# Minibinder design against a putative lipoprotein from Carnobacterium

Target sequence: MKKRIVYSVLVSLAFVLTSCGTPEKKKTAETKTAEANESSQIRIDTPYLPKPGSIKVAGENVAIGDIDFSIKKVSKLDGVNGTKLAFIQYKVTNNTQQKNRPSEFWYRYVRVTQDSNIPLTVGALPFEEKENKNGKLVKKANRFLEKEQTTDGAVLYVLENDSDVKITYLDTDYQEISSQNYSLD

Starting binder sequence: DDDDDDDEEYYMELYRDIKSLAKQIKKSTPSSKPNLLQYAKNMASSLPPEYASEFLKLIDKAQ

All structures and outcomes here are computed predictions, and none has been tested by experiment.

## Round 1: S31W and P34Y

Together, S31W and P34Y yield a binder predicted to grip the target far less firmly than the incumbent, which for now is the starting design. The binder's S31 sits in a loop and only grazes target D173 and Y174, while its P34, in helix 2, has no lasting contact. With both replaced by aromatics, no reliable bound arrangement emerges. Tryptophan may be too large for the space beside the target, or losing proline may alter the start of helix 2, but the two effects cannot be separated. Neither mutation is kept.

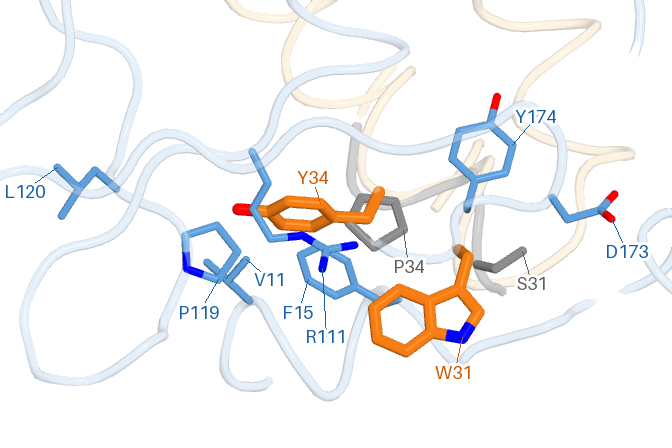
S31W and P34Y, overlaid on the earlier design's pose near target R111, D173 and Y174, with old side chains gray, new ones orange and target residues blue. Dashes in these pictures mark polar contacts in a single prediction; the discussion ignores those that don't recur across predictions.

## Round 2: S31F and Q38Y

The S31F and Q38Y variant looks, in prediction, like a much worse binder than the incumbent. The binder's Q38, in helix 2, lies against target Y107 and V122 and hydrogen-bonds to the backbone of target L120. Tyrosine would struggle to reproduce that bond from the same position, and again the binder cannot be placed with confidence. This round and the first both put an aromatic at position 31, which makes bulk there suspect, though neither tests it alone. Both mutations are dropped.

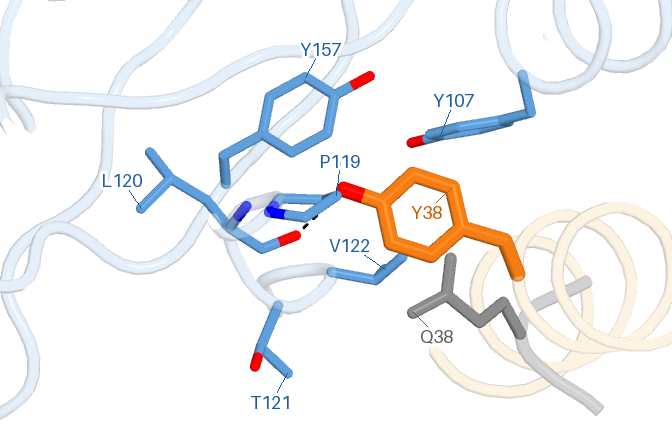
Q38Y beside target Y107, L120 and V122.

## Round 3: K26E

In the K26E variant, the binder's predicted hold on the target is essentially unchanged. Position 26 lies in binder helix 1 and makes no steady contact as either lysine or glutamate. The binder settles somewhat differently, but the charge reversal seems to matter little without a partner on the target. K26 stays.

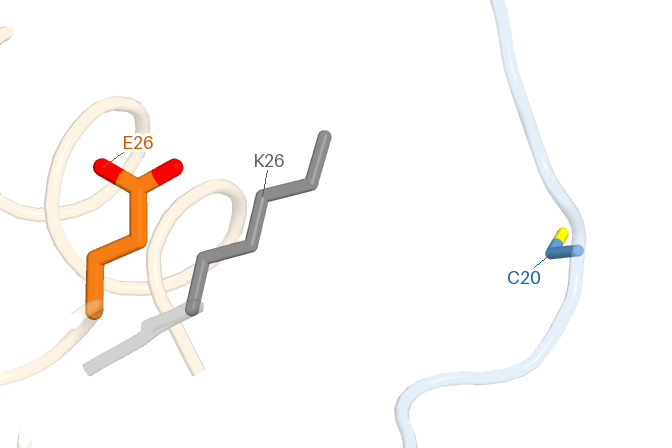
K26E, with target C20 nearby.

## Round 4: E13L and K27F

In the calculations, E13L with K27F is predicted to weaken binding. The binder's E13, in helix 1, rests against target F144, whereas leucine finds no stable partner. Position 27, in the same helix, is out of contact before and after. The binder also moves, losing the hydrogen bonds from its N35 to the target's V110 backbone and from its N42 to target S103. The pair appears to add hydrophobic surface without burying it against the target, though the blame cannot be assigned to either mutation. The incumbent stands.

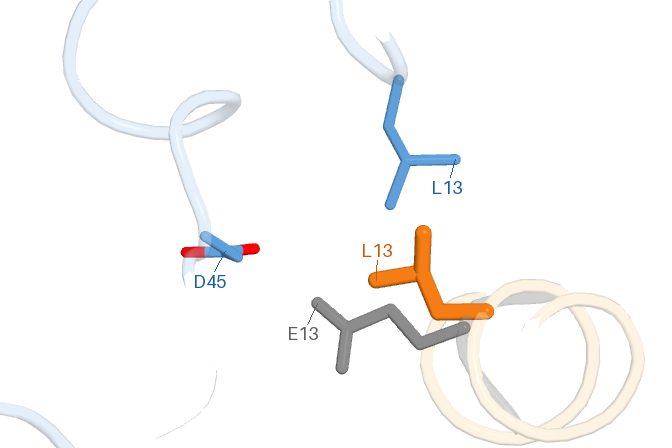
E13L near target L13 and D45, with the old binder overlaid on the new pose.

## Round 5: Q63F

The binder bearing Q63F underperforms the incumbent in predicted binding. This is the binder's last residue, and neither side chain engages the target. The binder repositions and its N35 again loses the hydrogen bond to the target's V110 backbone, but local contacts do not explain why. Q63 is retained.

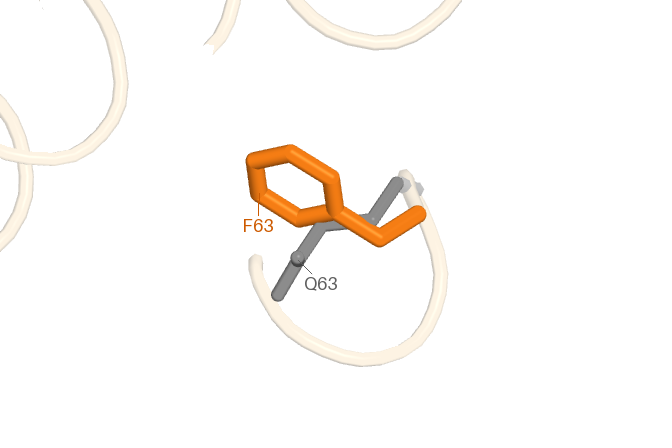
Q63F, with the old binder overlaid on the new pose and no target residue close enough to draw.

## Round 6: N35W

N35W yields a binder predicted to grip the target more firmly than the incumbent. The asparagine, in binder helix 2, touches target R108 and hydrogen-bonds to the backbone of target Y107, R108 and V110. Tryptophan gives up those bonds, lies against target E104, Y107 and R108, and hydrogen-bonds to target Y174. Its broad ring probably suits this site because it can cover both an aromatic neighbor and the aliphatic stems of charged side chains while still offering a donor.

The interface rearranges too. Binder D7 gains a salt bridge with target K139, and binder Y10 now reaches target K139 and N142. In exchange, binder Q24 and L36 let go of target R108, and binder S32 eases away from target Y174. The benefit may therefore come partly from the new placement. The N35W variant becomes the incumbent.

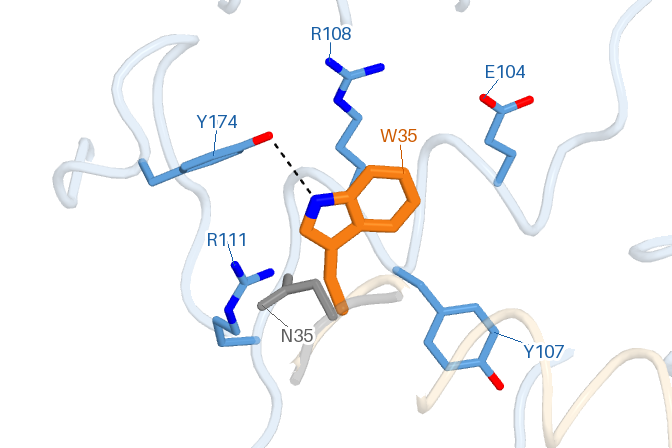
N35W among target E104, Y107, R108 and Y174, with the old binder overlaid on the new pose.

## Round 7: Q24K

The Q24K variant looks like neither a better nor a worse binder than the incumbent in prediction. The binder's Q24, in helix 1, by now touches target L13, and lysine keeps no steady contact. As the binder adjusts, its D6 picks up a backbone hydrogen bond with target R143. Either these changes offset each other or both are minor. Q24K is not carried forward.

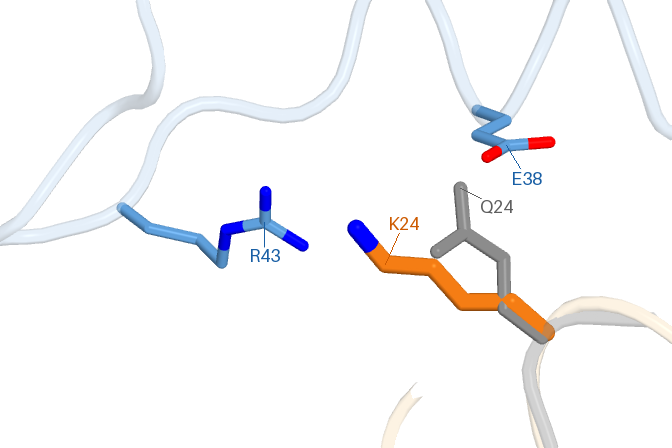
Q24K near target E38 and R43, with the old binder overlaid on the new pose.

## Round 8: Y10F

In the Y10F variant, the binder's predicted hold on the target is stronger. Both rings, projecting from binder helix 1, nestle against target K139, N142 and R143, so the contacts alone do not account for the gain. The tyrosine hydroxyl has no evident hydrogen-bond partner on the target. Removing it may avoid the cost of partly burying a polar group, or may permit the accompanying change in the binder's position. Y10F joins N35W in the incumbent.

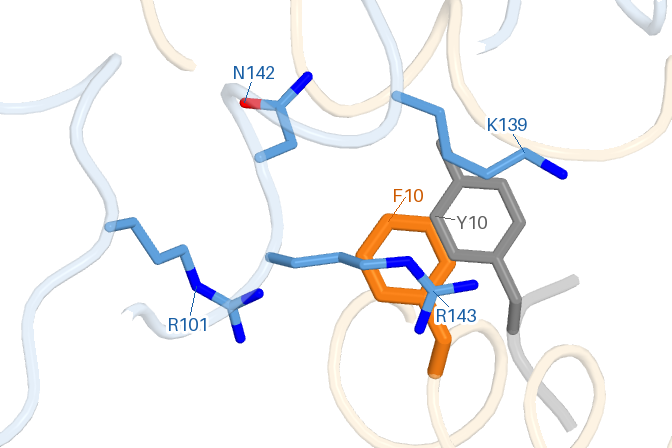
Y10F beside target K139, N142 and R143.

## Round 9: Y39R and E50K

The combination of Y39R and E50K is computed to weaken binding greatly. The binder's Y39, in helix 2, covers target S103, E104 and Y107. Arginine keeps the contacts with E104 and Y107 but brings a positive charge close to target R101. In binder helix 3, E50 touches target K2, and lysine loses that contact.

The binder moves, and although its K41 comes to rest on target V122, its W35 loses both the contact with target E104 and the hydrogen bond to target Y174. Repulsion from R101 and the disturbed tryptophan are plausible causes, but E50K may contribute as well. Both mutations are discarded.

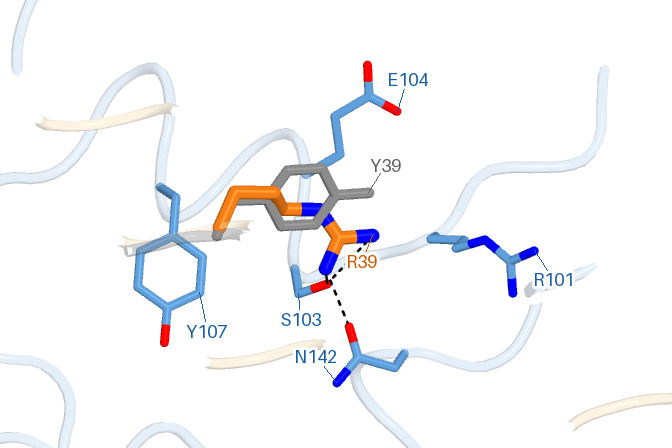
Y39R among target R101, S103, E104 and Y107, with the old binder overlaid on the new pose.

## Round 10: D7K and S32T

The binder bearing D7K and S32T is predicted to underperform the incumbent. The binder's D7, in helix 1, forms salt bridges with target K139 and R143, despite lying near the like-charged target E131. Lysine forfeits those bridges and only skims E131 and R143. In binder helix 2, threonine at position 32 makes fuller contact with target Y174 than serine does. The lost charge pairing is the likelier cause, though S32T is not tested alone. Neither mutation is kept.

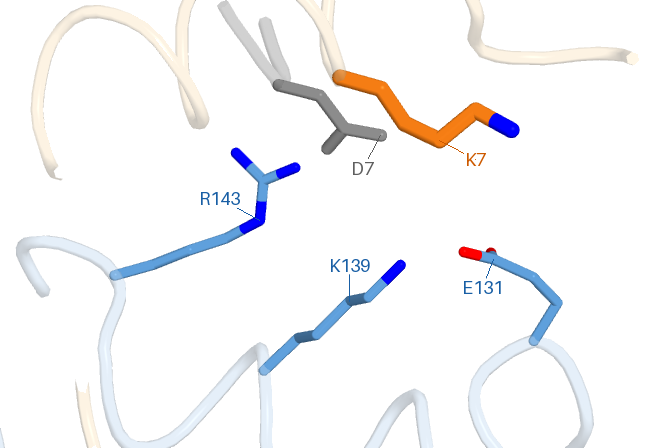
D7K near target E131, K139 and R143.

## Round 11: T29G

T29G yields a binder expected to grip the target about as firmly as the incumbent. Position 29 sits in the loop between binder helices 1 and 2, and at this stage neither residue has a steady contact with the target. The binder's placement changes, but any added flexibility from glycine brings no clear gain or cost. T29 stays.

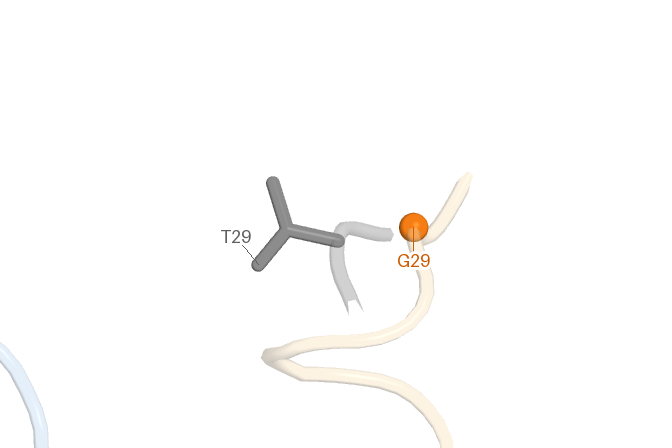
T29G, with no target residue close enough to draw.

## Round 12: S45T

The S45T variant is modelled as neither a better nor a worse binder than the incumbent. The binder's S45, in helix 2, makes a backbone hydrogen bond with target K130. Threonine preserves it through a change in binder position and adds a contact with target A124. A main-chain bond can survive such a conservative swap, and the extra methyl probably buries too little surface to matter. S45 is retained.

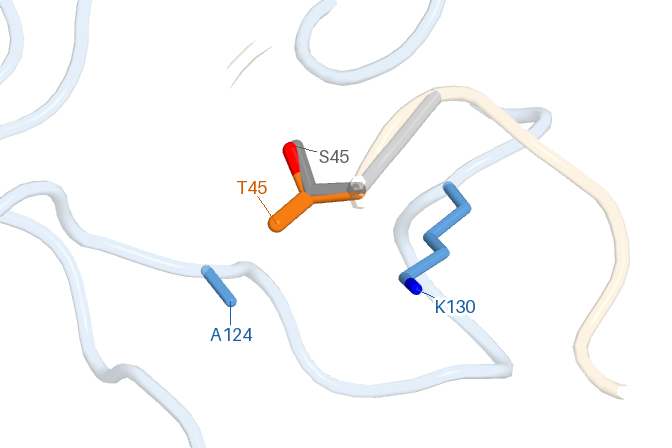
S45T beside target A124 and K130, with the old binder overlaid on the new pose.

## Round 13: L14F

In the L14F variant, the binder's predicted hold on the target is weaker. The leucine, in binder helix 1, lightly touches target R101 and N142, while phenylalanine only brushes R101. The binder resettles so that its S46 meets target K139, but its F10 loses contact with K139 and its D7 loses the salt bridge to target R143. The larger ring seems to unseat its neighbors on helix 1 without earning a useful contact of its own. L14 stays.

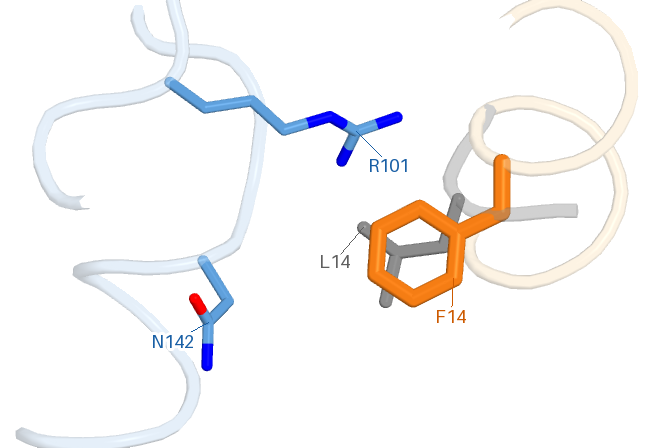
L14F near target R101 and N142, with the old binder overlaid on the new pose.

## Round 14: D17Q and F55Q

In the calculations, D17Q with F55Q is predicted to strengthen binding. The binder's D17, in helix 1, forms a salt bridge with target R101, which glutamine trades for glancing contacts with target I44, D45 and R101. Position 55, in binder helix 3, is away from the interface as either residue.

The binder takes up a new position, in which its L21 meets target I44 and its L47 makes a backbone hydrogen bond with target K130. A neutral residue at 17 may let helix 1 approach the acidic D45 more easily, while F55Q could change how the binder's own helices fit together. Neither can be credited alone, and both enter the incumbent.

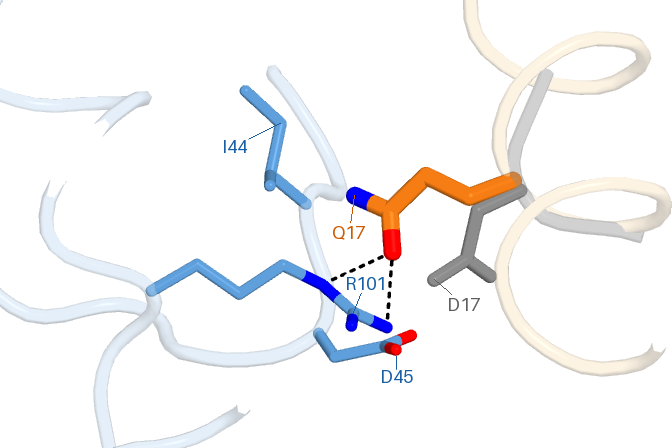
D17Q near target I44, D45 and R101, with the old binder overlaid on the new pose.

## Round 15: K41Q

The binder bearing K41Q performs much like the incumbent in predicted binding. Lysine at this position in binder helix 2 only grazes target V122, whereas glutamine sits against it more fully. The added contact is apparently too modest to matter, and K41 stays.

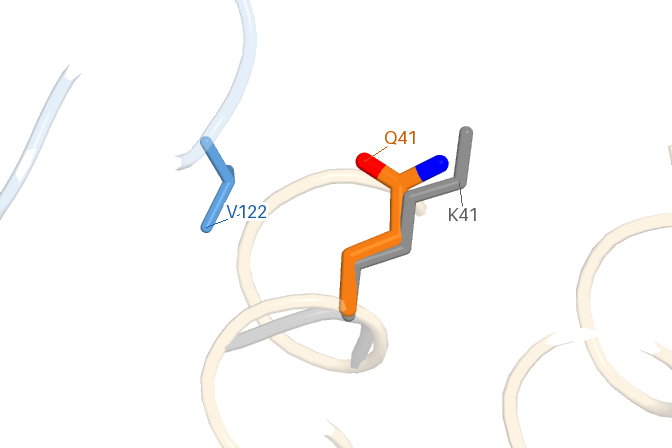
K41Q beside target V122.

## The final design

The best design is the one from round 14, carrying Y10F, D17Q, N35W and F55Q. It is predicted to bind far better than the starting design, and its interface is modelled with confidence.

Final binder sequence: DDDDDDDEEFYMELYRQIKSLAKQIKKSTPSSKPWLLQYAKNMASSLPPEYASEQLKLIDKAQ

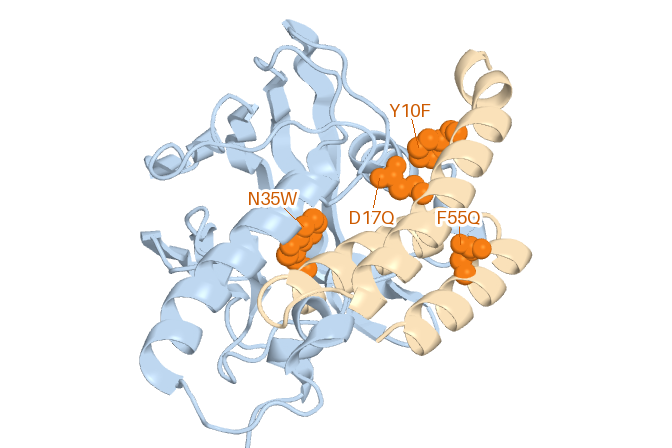
The final complex, with the target pale blue, the binder pale orange and the side chains that differ from the start as orange spheres.

## What this target wants from a binder

The predictions favor an aromatic center on binder helix 2. W35 covers target I44, E104, Y107 and R108 and hydrogen-bonds to target Y174, while Y39 covers target I44, S103, E104 and Y107. Amide side chains at binder positions 38 and 42 also lie against target Y107, and bond to the target's L120 backbone and N142, respectively.

On binder helix 1, the predictions favor an acid at position 7, facing target K139 and R143, and phenylalanine over tyrosine at position 10. Leucine is preferred to phenylalanine at 14, and glutamine at 17 does well in company with F55Q. In the final model, binder E13 supplies the salt bridge to target R101, binder Y11 hydrogen-bonds to target K139, and binder L21 rests on target I44.

Small polar residues line the edges, although their individual value is largely untested. Binder T29 and S32 hydrogen-bond to target E38, binder S31 to target E35 and binder S46 to target N142, while binder S45 and L47 make backbone bonds with target K130.

The predictions argue against positive charge at binder positions 7 and 39, which face basic target residues, and against aromatics at 31, 34 and 38, though all of that evidence comes from paired mutations. They also give no support to adding hydrophobic side chains that find no partner on the target, as at positions 13, 27 and 63. The favored placement for a new large ring is position 35, where it can both cover target surface and make a hydrogen bond.